Engineer: The target is a DUF2170 domain-containing protein from Vibrionaceae.

Target sequence: MWNAKELAQSLNSEKFQAEAITESSLSVVVKQHAELPIAMVIQDQFMFAEAILSPVADVHNSDLLNRKLLSVTKYLSLSSFAIEKIDDQLCYVILGESSSSSTLENVELELETLARNALEVAELIEDHNQENEGK

Starting nanobody: QVKLEESGGGLVQAGGSLRLSCAASGSISSLLLMGWFRQAPGKEREFVADILTRGGFTYYADSVKGRFTIYRDNYKNTVYLQMNSLKPEDTAVYYCNAVRTPGMKQYWGQGTQVTVSS

Analyst: Every structure and outcome here is a computed prediction, with no experimental measurement behind it.

Engineer: Is the nanobody mutant with L33→Y and R54→K an improvement over the starting design?

Analyst: No, it's predicted to be a large step backward. Originally, L33 rests against the target's V41 and Q43, while R54 forms salt bridges with its E50 and E84. The mutant has no reliable binding pose. Tyrosine may crowd the site, or lysine may fail to span both glutamates.

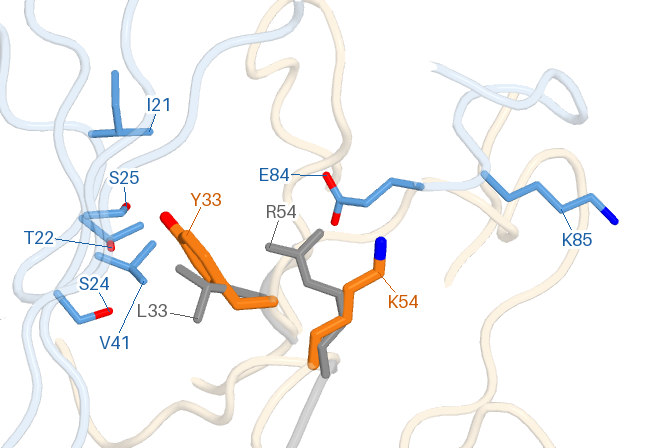
L33→Y and R54→K overlaid on the earlier pose near target V41, E84 and K85, with old side chains gray, new ones orange and target residues blue. The close-ups each come from a single predicted structure, whose polar contacts are dashed; the text follows the consensus of the predictions, so the two can differ.

Engineer: Weaker or stronger: the binder with G55→A and G56→P?

Analyst: Stronger, as modelled, so this becomes the working design. Neither glycine in the CDR2 loop has a steady target contact. Nor does A55, and P56 only grazes target D44, though binder M104 gains contact with target L26. Direct contacts explain little, but replacing flexible glycines may help the loop hold its binding shape.

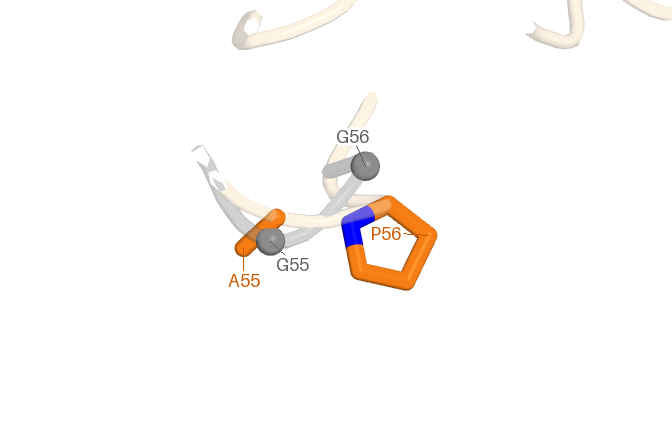
G55→A and G56→P, with no target residue close enough to draw.

Engineer: Can you tell me whether combining L33→V, L52→K and Y59→W improves or worsens binding?

Analyst: It greatly worsens predicted binding. In the working design, L33 and L52 cover the target's V41, Q43 and F48, and Y59 lies against its M1, E23, S24 and I42. The mutant cannot be placed with confidence. Changing size and charge across this patch may spoil the fit.

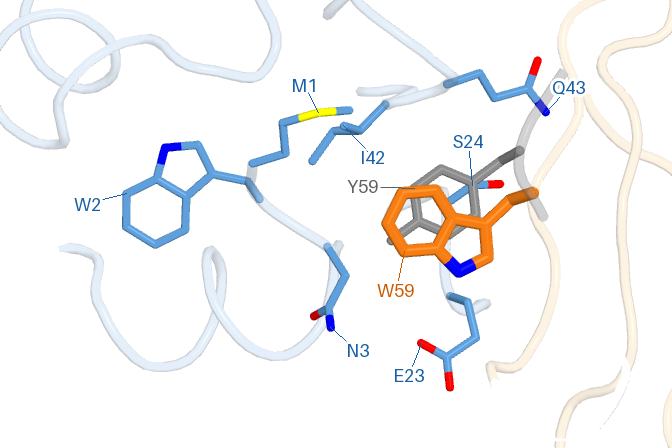
Y59→W near target M1, E23, S24 and I42.

Engineer: Is it true, as my colleague thinks, that the mutant with T58→K and Y59→M binds more poorly?

Analyst: Yes, far more poorly in the prediction, with no dependable pose. T58 hydrogen-bonds through its backbone to target Q43 and D44, and through its hydroxyl to D44. Lysine's charge suits aspartate, but its length may not, and methionine lacks Y59's flat packing surface.

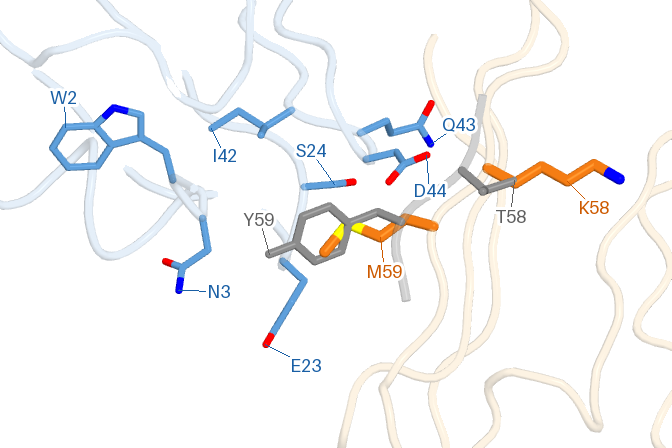
T58→K and Y59→M near target E23, I42, Q43 and D44.

Engineer: Would the binder bind better or worse after F57→Y, T58→D and N97→F?

Analyst: Much worse, the model suggests. F57 sits against target Q43, F46 and F48, while N97 only brushes target T22. No clear pose emerges afterward. Aspartate at 58 could repel target D44, the threonine's partner, though the added bulk at 97 may also matter.

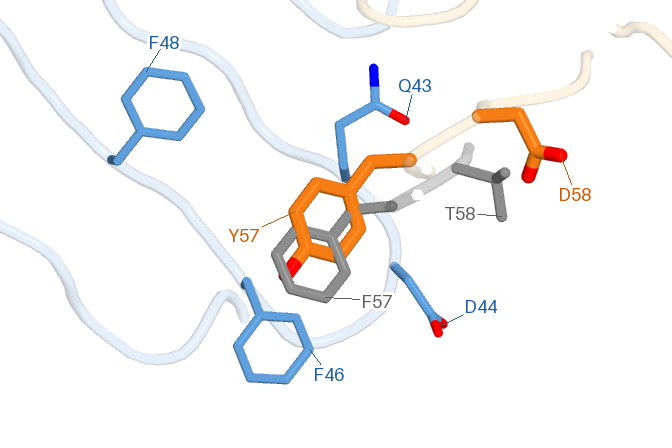
F57→Y and T58→D beside target Q43, D44, F46 and F48.

Engineer: Is the mutant with I28→V, F57→Y and P102→I an improvement over the working design?

Analyst: No, it's predicted to be on par, so the swaps are not kept. Position 28 has no steady contact either way. Y57 keeps the ring's contacts and adds target D44, I102 reaches target I86 as well as I52, and binder T101 engages target E50 and I86. These extra contacts bring no evident gain.

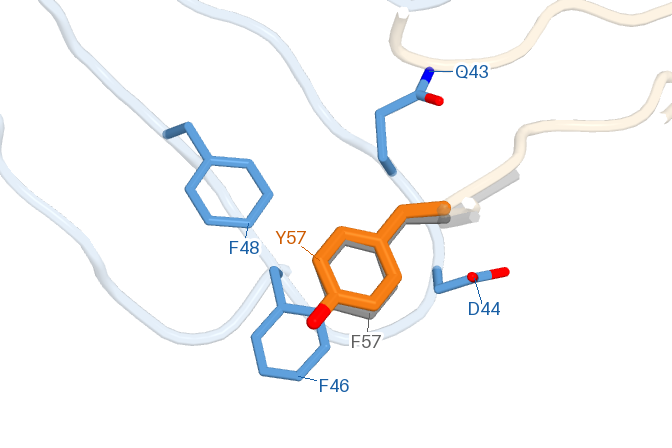
F57→Y beside target Q43, D44, F46 and F48.

Engineer: Weaker or stronger: the binder with F57→A and T58→Y?

Analyst: Far weaker, by prediction. Alanine still touches target Q43 but loses its F46 and F48. Y58 keeps backbone bonds to target Q43 and D44 but lacks threonine's side-chain bond, and binder L52 loses its backbone bond to Q43. Both the lost aromatic packing and the thinner hydrogen bonding probably contribute.

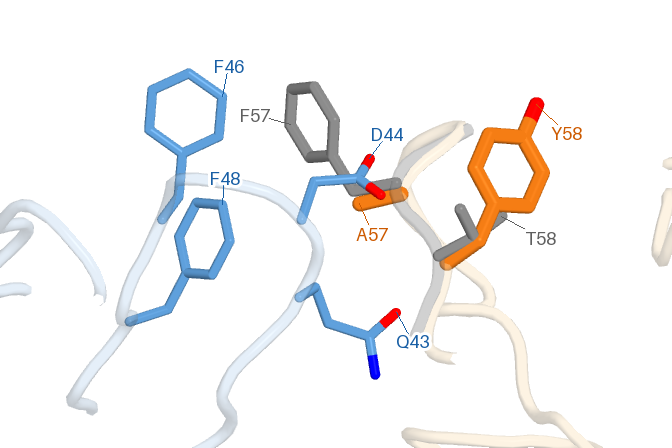
F57→A and T58→Y beside target Q43, D44, F46 and F48.

Engineer: Does L52→K with Y59→F improve or worsen binding?

Analyst: Neither; it looks neutral in the model, and the working design stays. K52 keeps leucine's backbone bond to target Q43 and its packing against Q43 and F48, presumably using its hydrocarbon stem. F59 keeps tyrosine's contacts and adds target N3, suggesting the hydroxyl is dispensable. Elsewhere, hydrogen bonds to target D87 and a salt bridge to its E50 disappear.

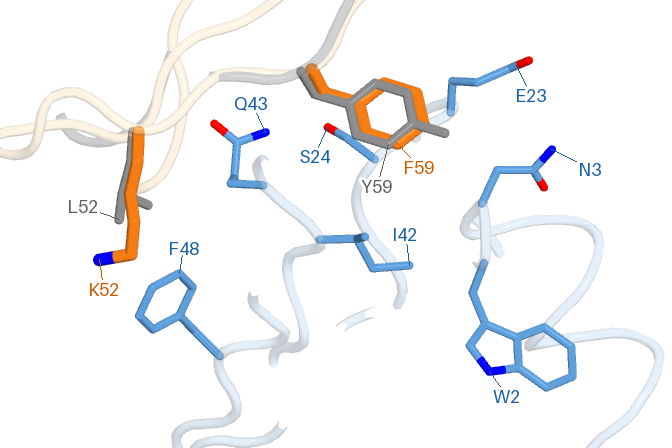
L52→K and Y59→F near target N3, E23, I42, Q43 and F48.

Engineer: My colleague thinks the mutant with L32→F, L33→F and I51→F binds more poorly. Is that so?

Analyst: Yes, predicted binding falls sharply, and the pose is uncertain. Both leucines press against target V41, while I51 hardly reaches target Q43. Three rigid rings may be too bulky to fit against that strand or within the nanobody.

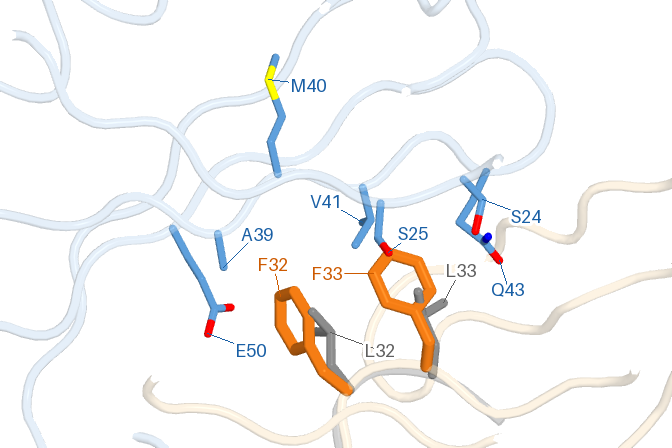
L32→F and L33→F overlaid on the earlier pose near target A39, V41 and Q43.

Engineer: Would binding be better or worse after L32→I, F57→Q and M104→I?

Analyst: It's expected to be much worse, with no convincing pose. Beforehand, L32 meets target V41, F57 meets target F46 and F48, and M104 spans target I21, L26 and A39. Glutamine removes the ring, and isoleucine, branched near the backbone, may fit the other sites poorly.

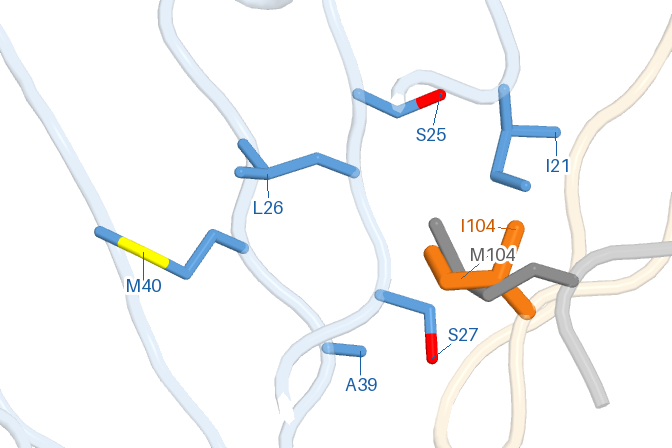
M104→I near target I21, L26 and A39.

Engineer: Is the mutant with L52→M, F57→Y and T101→H an improvement?

Analyst: Yes, a predicted improvement, and all three swaps enter the working design. M52 retains leucine's contacts and reaches target V41, while Y57 adds target D44. Where T101 only skims the surface, H101 lies against target A39, E50 and I52. Binder R54 trades its salt bridge with target E50 for a bond to the backbone of target K85, and M104 loses target L26. Fuller packing may explain the gain, but no single swap can take the credit.

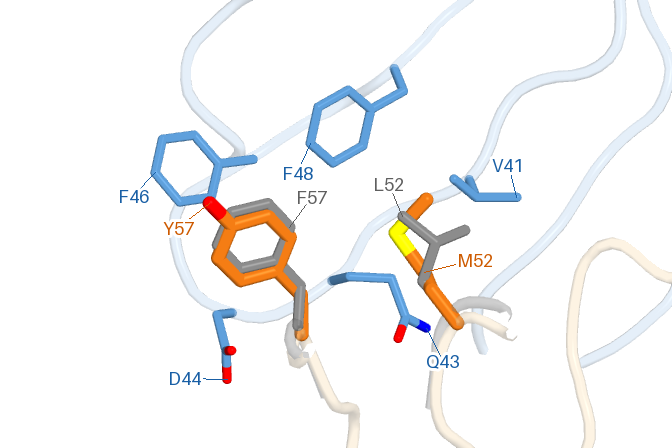
L52→M and F57→Y near target V41, Q43, D44, F46 and F48.

Engineer: Weaker or stronger: the binder with S29→Y, S30→R and L33→H?

Analyst: Much weaker, as computed, and without a settled pose. The serines hydrogen-bond to the target's loop at D87 and D88, where large replacements may not fit despite arginine's favorable charge. Histidine also brings a polar ring to where L33 meets target V41.

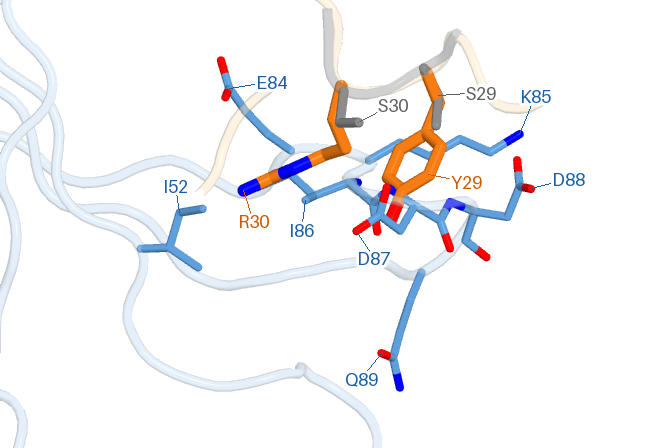
S29→Y and S30→R overlaid on the earlier pose near target I86, D87 and D88.

Engineer: Do L32→M, L33→D and M52→L together improve or worsen binding?

Analyst: They worsen it severely in the prediction, leaving no trustworthy pose. All three positions contact target V41 in the working design. Leucine at 52 is tolerated in earlier designs, so I suspect the cost of burying aspartate's charge beside valine, although M32 could contribute.

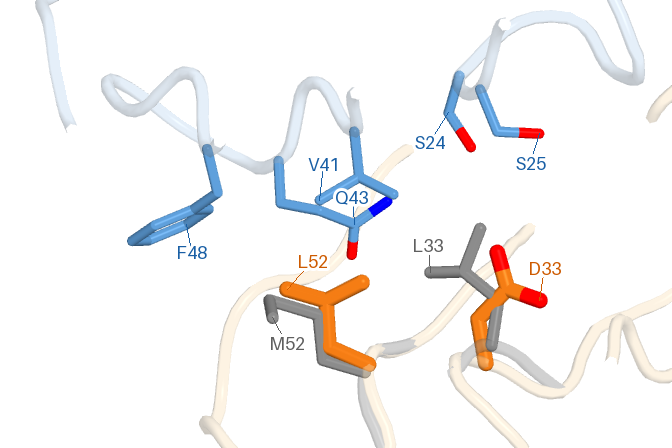
L33→D and M52→L overlaid on the earlier pose near target V41, Q43 and F48.

Engineer: Does the mutant with S29→T, R100→T and P102→I bind more poorly, as my colleague thinks?

Analyst: No, it's predicted to bind more strongly, and it becomes the working design. T29 keeps serine's bonds to the backbone of target D87 and D88, gains further bonds to both, and leans on target K85, perhaps helped by its methyl group. Position 102 shifts from target I52 to I86, which H101 now also meets. T100 has no steady contact, so arginine's salt bridge to D87 goes, as does binder S30's hydrogen bond there. The closer fit around this loop may outweigh such losses.

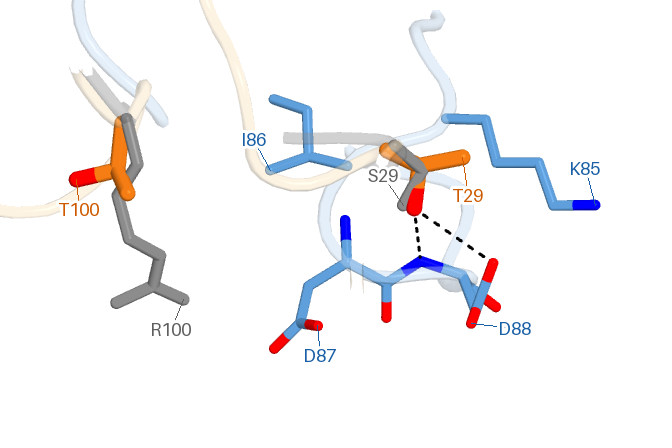
S29→T and R100→T near target K85, I86, D87 and D88.

Engineer: Would the binder do better or worse after D50→S, Y57→F and T58→Q?

Analyst: Far worse, according to the model, which finds no reliable pose. D50 hydrogen-bonds to target S24 and Q43, and T58 to target D44. Serine may be too short and glutamine too long to preserve those bonds. Phenylalanine at 57, present in earlier designs, is a less likely cause.

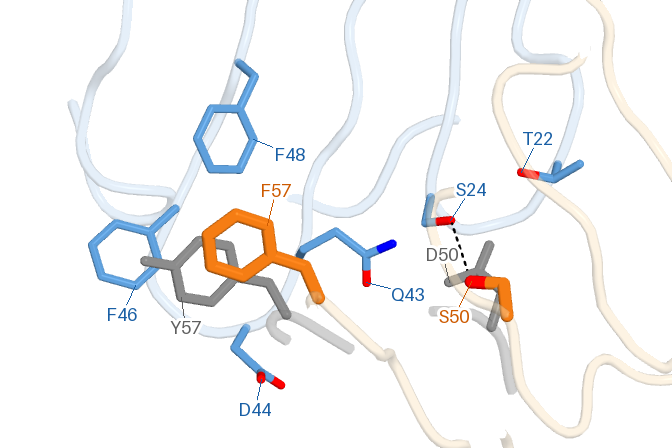
D50→S and Y57→F near target S24, Q43, D44 and F46.

Engineer: Is the mutant with L33→F, D50→T and T58→L an improvement over the working design?

Analyst: No, it's a large predicted setback, with its placement unresolved. Phenylalanine may crowd L33's spot on target V41, threonine may miss D50's bonds to target S24 and Q43, and leucine lacks T58's hydroxyl for target D44.

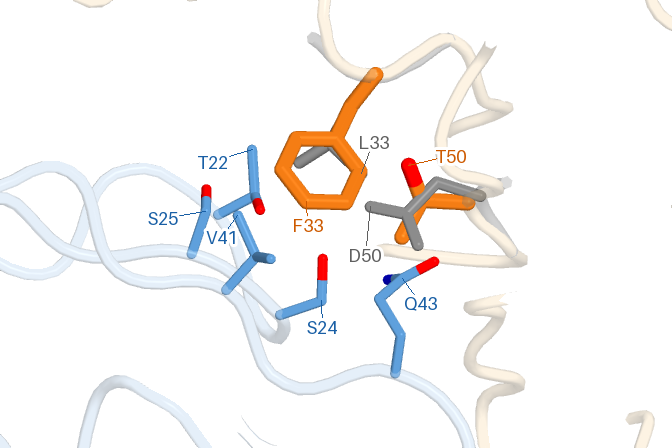
L33→F and D50→T overlaid on the earlier pose near target S24, V41 and Q43.

Engineer: Which design comes out best overall?

Analyst: The one carrying S29→T, L52→M, G55→A, G56→P, F57→Y, R100→T, T101→H and P102→I. It is predicted to bind far better than the start, with a confidently modelled interface.

Final sequence: QVKLEESGGGLVQAGGSLRLSCAASGSITSLLLMGWFRQAPGKEREFVADIMTRAPYTYYADSVKGRFTIYRDNYKNTVYLQMNSLKPEDTAVYYCNAVTHIGMKQYWGQGTQVTVSS

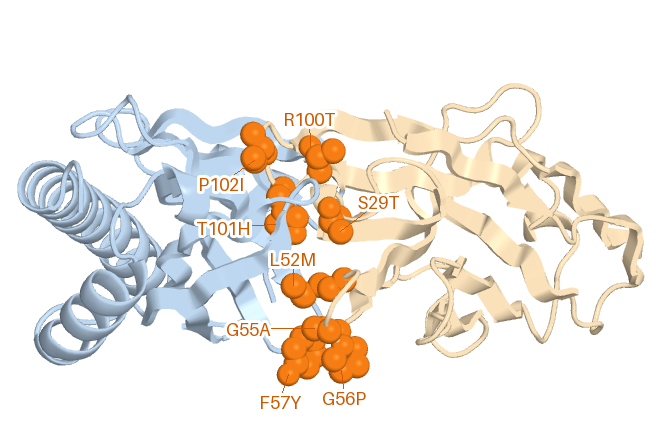
The final complex, with the target pale blue, the binder pale orange and side chains that differ from the start as orange spheres.

Engineer: What does this target want from a binder?

Analyst: The predictions favor nonpolar, nonaromatic side chains over target V41, here L32, L33 and M52, though 52 also tolerates lysine. They favor rings at 57, against target F46 and F48, and at 59, against target E23 and I42. Short polar groups supply hydrogen bonds: D50 to target S24 and Q43, T58 to target D44, and T29 to target D87 and D88. Around these, H101 and I102 cover target I86, M104 covers target I21 and A39, and A55 with P56 may stiffen CDR2.

They argue against bulk or charge at 33, large residues at 29 and 30, losing the ring at 57, and replacing D50 or T58. Those swaps all come in combinations, so each warning is an inference.